Designing a minibinder for an ADAMTS cysteine-rich domain-containing protein

The starting design is a 94-residue minibinder that rests its second and third helices, with neighbouring loops, against an ADAMTS cysteine-rich domain-containing protein from Clupeocephala.

Target sequence: MHSQIHFMNEWASWGGWSVCSCSCGGGASVRTRTCITRNLIGGPCPGDTRQYKICNTKECPADSMDFRELQCKAFNDRPLVSGSSYRWTTFHGGSDPCELSCLAIGHNFYYNFGRVLDGTPCQSDQGTVCVNGKCLVFL

Starting design: DLMEEMKEKFPLETFSFYDSAIMLVFMLGAEFAIEDFKEGKISKKKFKRRLKEIISDAKRFLRTNKELTKKQRKIIRDFIEYIKEKYEEVVKNN

Binder residues I22, V25, F26 and F61 cover a hydrophobic patch formed by target M65, F67 and L70, while binder F32 lies against target F75 and R78. Salt bridges join binder E35 and D36 to target R78, and binder E53, D57 and E67 to target R87, K73 and K58, respectively. In a binder loop, F17 and Y18 meet target S21.

All structures and outcomes here are computed, and none has been checked by experiment. Each trial edits the parent sequence, the best design so far, and is compared with it. Edits always name binder residues.

Trial 1. Q: What does R49Y/E53W/T64K do? A: Predicted affinity is much lower, so the parent sequence stays. R49Y removes a positive charge near target R87, but E53W removes the salt bridge to that arginine, and T64K replaces a contact with target D63. The variant cannot be placed reliably on the target, leaving its contacts unknown.

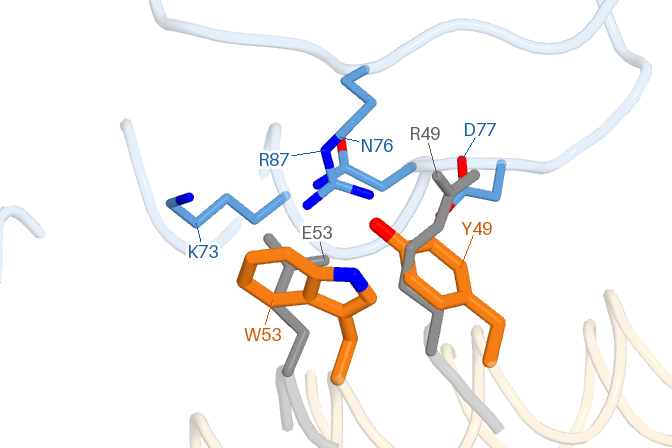
E53W and R49Y near target D77 and R87, with old side chains in gray, new ones in orange and target residues in blue. These views use one predicted model apiece and draw its polar contacts as dashes; the text follows the consensus of the predictions, so the two can differ.

Trial 2. Q: How does Y18I/R50E fare? A: It is dropped, with far lower predicted affinity. In the parent sequence, Y18 hydrogen-bonds to the backbone of target S21 and F67, and R50 to that of target D77. No dependable arrangement emerges, but glutamate's side chain cannot donate arginine's hydrogen bond and may repel the target aspartate.

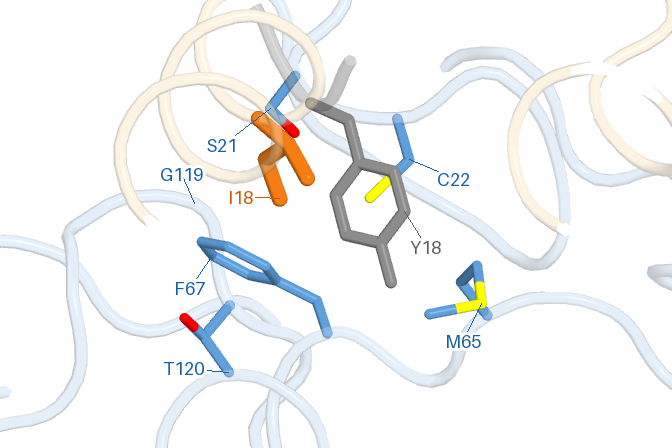
Y18I beside target S21, C22 and F67.

Trial 3. Q: What follows from F32M/E53L? A: Much lower predicted affinity rules the pair out. The binder gives up both the ring against target F75 and R78 and the acid paired with target R87. Either loss could matter, and the variant's position is uncertain.

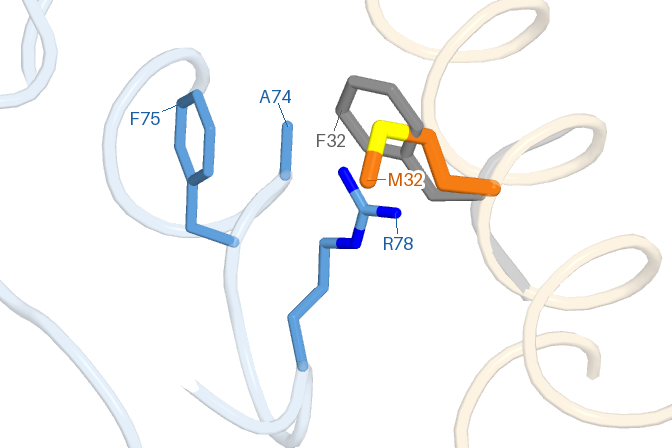
F32M, laid onto the earlier design's pose, near target A74, F75 and R78.

Trial 4. Q: What is the effect of M27F/D36N/E67K? A: Predicted affinity is lower, and the edits are discarded. Binder M27 has no consistent partner, whereas D36 and E67 pair with target R78 and K58. Neutralising one acid and reversing the other's charge plausibly costs both salt bridges, though the model offers no trustworthy complex to inspect.

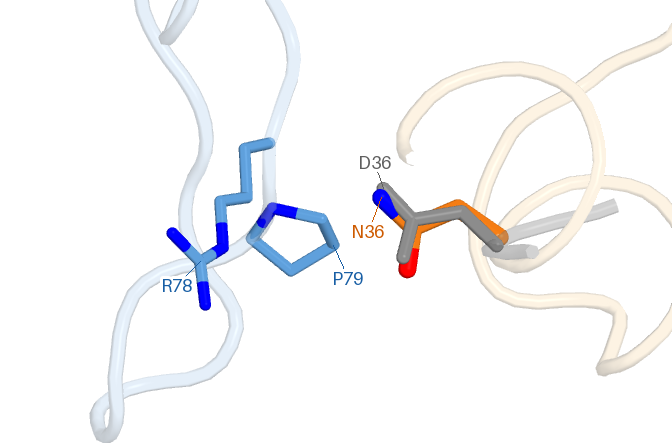
D36N beside target R78 and P79.

Trial 5. Q: How does D36L/E53G/T64H compare? A: The parent sequence stands, as predicted affinity is far lower. The edits remove acids facing target R78 and R87 and alter the contact with target D63. Glycine may also loosen the binder's third helix, but without a reliable placement the cause stays open.

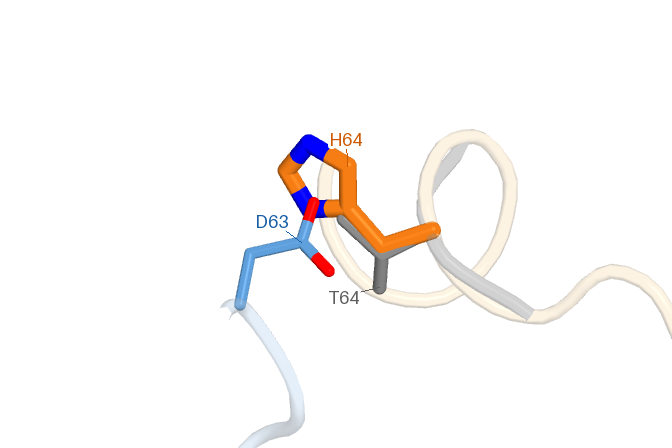
T64H, laid onto the earlier design's pose, near target D63.

Trial 6. Q: What happens with F17V/E53L? A: Predicted affinity is again much lower, and neither edit is kept. The binder loses the ring against target S21, D118 and G119, and its position is unresolved. Every variant lacking E53 has fared badly, suggesting that its bridge to target R87 matters, although E53 never changes alone.

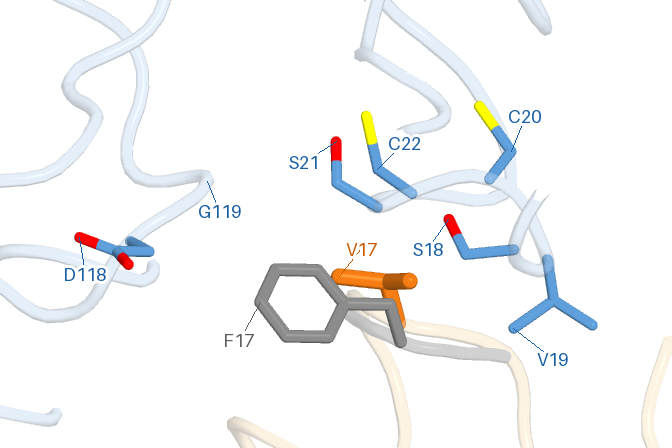
F17V, laid onto the earlier design's pose, near target S21, D118 and G119.

Trial 7. Q: What does F17E/R60L do? A: Predicted affinity is about the same, so the parent sequence stays. Binder E17 only grazes target V30, and binder Y18 loses its backbone bond to target S21. R60L trades a hydrogen bond to target D63 for packing on target M65, while binder F26 gains target L70. The F17 ring appears dispensable, or its loss is offset.

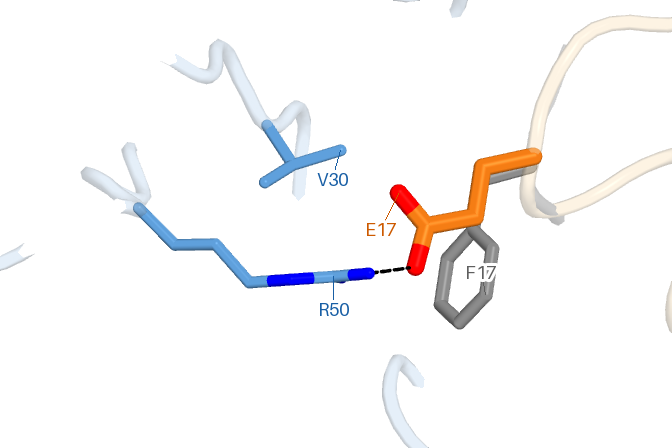
F17E near target V30 and R50, with the old binder laid onto the new pose.

Trial 8. Q: How does V25I/F26Y/R50K fare? A: The set gives far lower predicted affinity and is dropped. Binder V25 and F26 sit on the hydrophobic patch, where an added methyl or hydroxyl may fit poorly. Lysine may also fail to reproduce arginine's bond to the backbone of target D77. The modelled complex is too uncertain to tell.

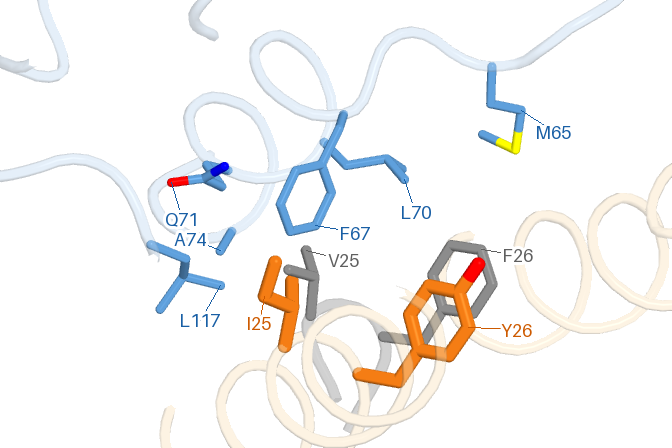
V25I and F26Y near target M65, F67, L70 and Q71.

Trial 9. Q: What follows from F15E/F17G? A: Predicted affinity is higher, and this becomes the parent sequence. The binder shifts, and position 15 goes from brushing target V19 to hydrogen-bonding with the backbone of target G16. Binder G17 has no lasting contact, Y18 loses its backbone bond to target S21, and binder T64 leaves target D63. Glycine's flexibility may help the loop resettle, but neither edit is tested alone.

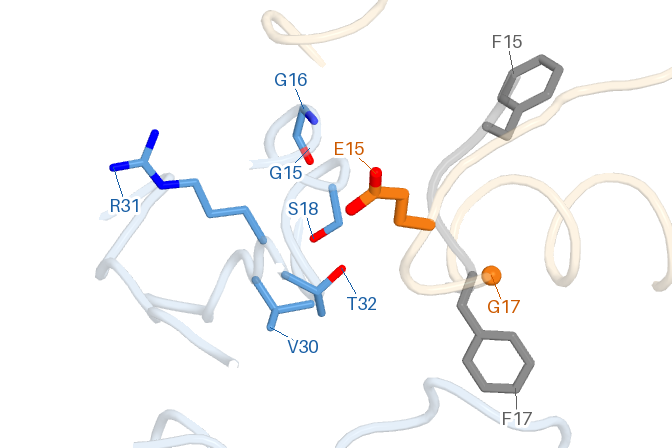
F17G and F15E near target G15, G16 and S18, with the old binder laid onto the new pose.

Trial 10. Q: What is the effect of F26Y/R63I? A: With lower predicted affinity, the pair is set aside. Binder F26 touches target M65 and L70, whereas tyrosine holds neither, and binder R63 has little contact to lose. Binder A21 also leaves target L117, and binder R60 loses its bond to target D63. Both trials containing F26Y suggest that a hydroxyl suits this nonpolar spot poorly.

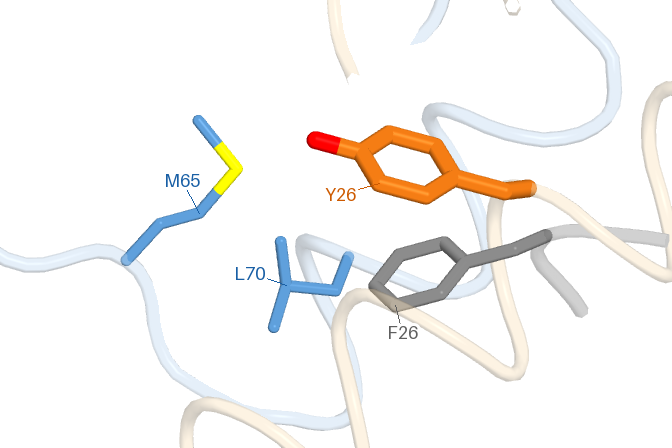
F26Y beside target M65 and L70.

Trial 11. Q: How does D19V/R50I/R60K compare? A: Predicted affinity comes out lower, and nothing is carried forward. Binder V19 and K46 gain contacts, and K60 preserves the bond to target D63. Binder I50 still touches target D77 but loses the backbone hydrogen bond there and the packing on target R78, the likeliest cost.

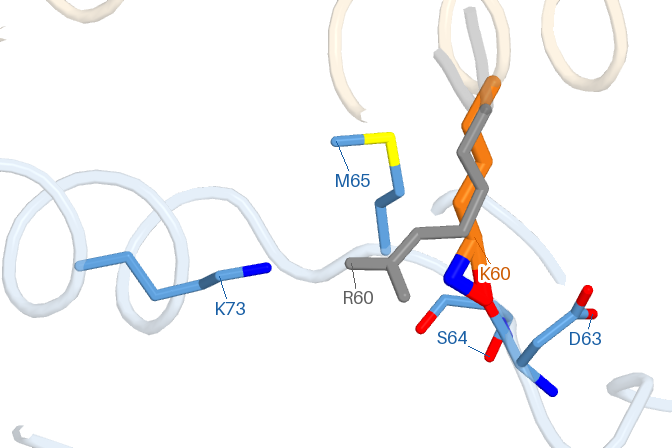
R60K near target D63, S64 and M65.

Trial 12. Q: What happens with I22Y/D57W? A: Higher predicted affinity makes this the parent sequence. Where binder I22 touches only target F67, tyrosine also reaches target M65 and L70 and hydrogen-bonds to the M65 backbone. D57W gives up the salt bridge to target K73 but lies against target L70, K73 and A74. Together, the rings probably bury more hydrophobic surface.

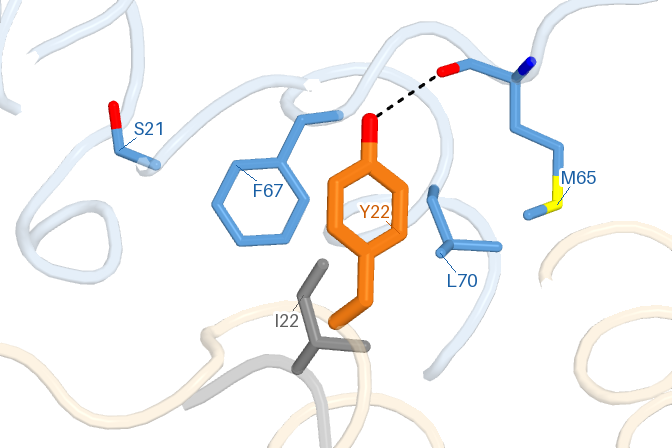
I22Y beside target M65, F67 and L70.

Trial 13. Q: What does R50I/W57E/E67Y do? A: Predicted affinity is much lower, so the parent sequence stays. The binder moves, and all three new side chains make only glancing contact. The bond to target D77 and the tryptophan's packing disappear, and binder Y22 and F61 lose target M65. Weakening two anchors at once may explain the size of the drop.

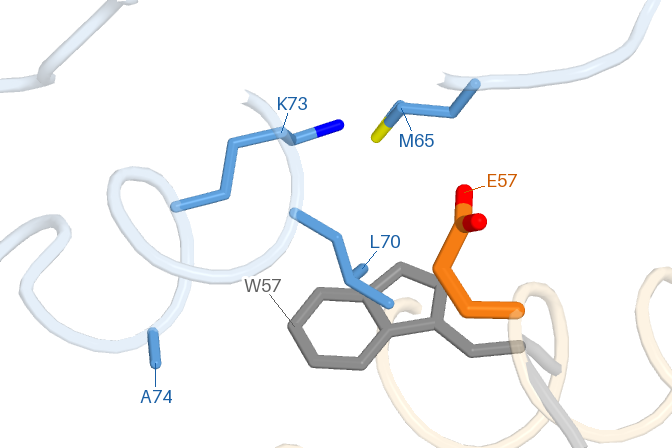
W57E near target M65, L70, K73 and A74.

Trial 14. Q: How does Y18E/E35H fare? A: Predicted affinity is essentially unchanged, and the edits are not adopted. Binder Y18 has no regular partner by now, and glutamate only skims target N56. E35H gives up a salt bridge to target R78. The binder shifts, and new contacts with target W17, V19 and K53 perhaps compensate.

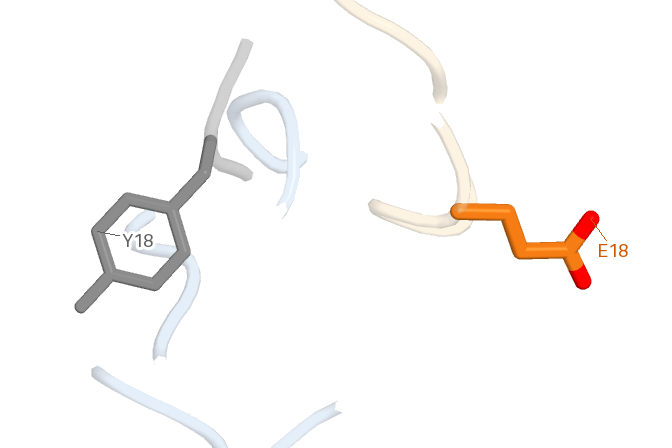
Y18E, with the old binder laid onto the new pose and no target residue close enough to draw.

Trial 15. Q: What follows from A21H/K41L/Q72D? A: Predicted affinity is higher, and all three edits enter the parent sequence. A21H exchanges packing on target F67 for light contact with target V19, C20, S21 and F67. Binder position 41 still just brushes target P79, and 72 has no steady partner. Binder W57 gains target M65, but the contacts do not clearly explain the improvement.

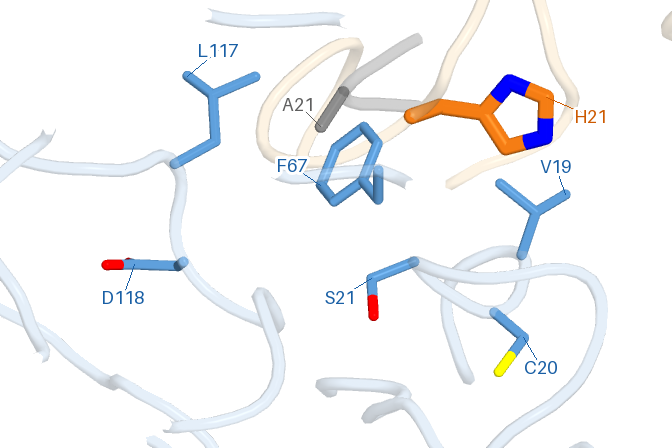
A21H near target V19, C20, S21 and F67.

Trial 16. Q: What is the effect of V25S/T64V? A: Far lower predicted affinity leaves the parent sequence in place. Binder V25 nestles against target F67, L70 and Q71; serine instead bonds to the backbone of target D118. As the binder slides, position 64 moves from target D63 to A74, and binder Y22 and W57 lose target M65. A small polar residue probably cannot hold the hydrophobic patch, though T64V may contribute.

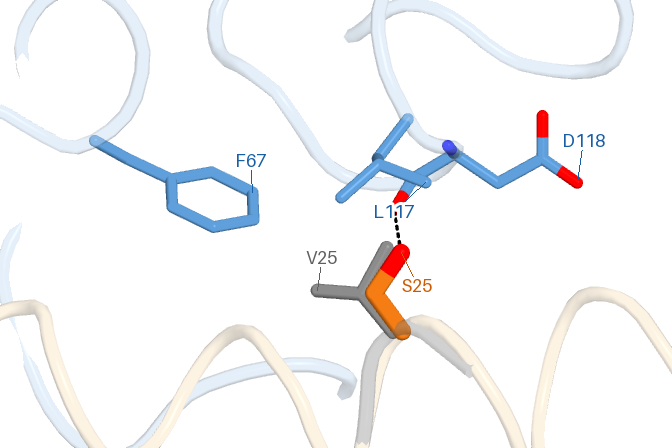
V25S near target F67, L117 and D118, with the old binder laid onto the new pose.

Trial 17. Q: How does Y22R/F32L/R60Y compare? A: It has lower predicted affinity and is dropped. Y22R loses the hydrogen bond and packing with target M65, the smaller binder L32 no longer reaches target A74, and R60Y lets go of target D63 and M65. New contacts with target D118 and F75 apparently fall short of compensating.

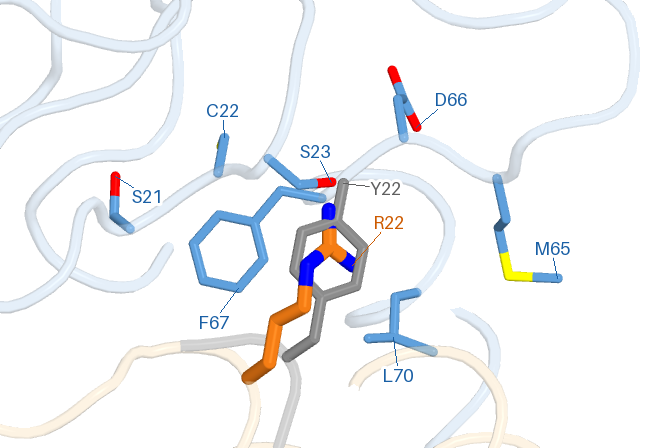
Y22R beside target M65, F67 and L70.

Trial 18. Q: What happens with T14S/E15D/H21R? A: Predicted affinity stays about level, and the parent sequence is retained. Binder S14 and D15 merely graze target V19. H21R turns light contacts into a hydrogen bond to the backbone of target S21 and packing on target S21, C22, F67 and G119. Extra contacts do not necessarily improve a prediction.

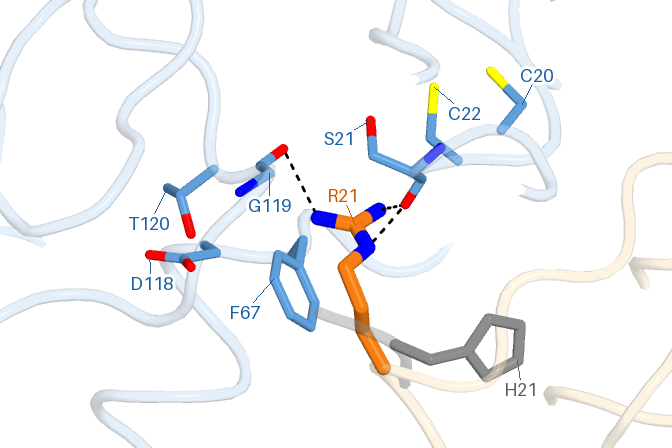
H21R near target S21, C22, F67 and G119.

The best design comes from trial 15 and carries F15E/F17G/A21H/I22Y/K41L/D57W/Q72D. Its predicted affinity is far higher than the starting design's, and its interface is modelled with confidence.

Final design: DLMEEMKEKFPLETESGYDSHYMLVFMLGAEFAIEDFKEGLISKKKFKRRLKEIISWAKRFLRTNKELTKKDRKIIRDFIEYIKEKYEEVVKNN

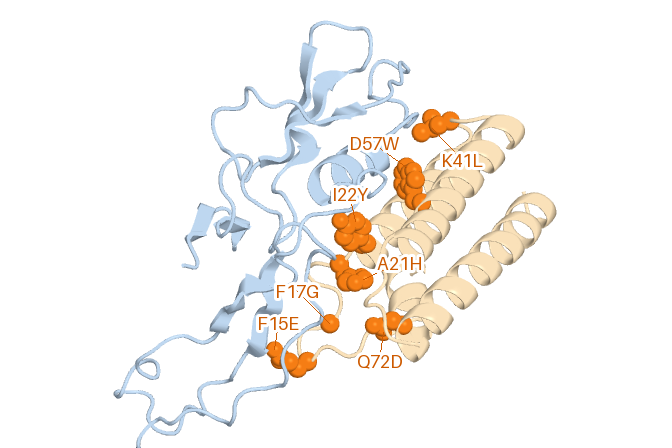
The final complex, with the target pale blue, the binder pale orange and side chains that differ from the start as orange spheres.

Since edits always come in groups, preferences at single positions are inferences. The predictions favor broad coverage of target M65, F67, L70, A74 and F75, using aromatic side chains at binder positions 22, 26, 32, 57 and 61 and a compact valine at 25. Around this core, they favor arginine at binder position 50 to bond with the backbone of target D77, and acids at binder positions 36 and 53 to meet target R78 and R87. The binder loop before the second helix is more permissive, with E15 and G17 favored as a pair.

The predictions argue against adding a hydroxyl to binder F26, making V25 larger or polar, removing the rings at 22, 32 or 57, or replacing R50, E53 or D36. Binder T64 and E67, which face target D63 and K58, are also worth keeping, although companion edits could explain the losses seen when they change.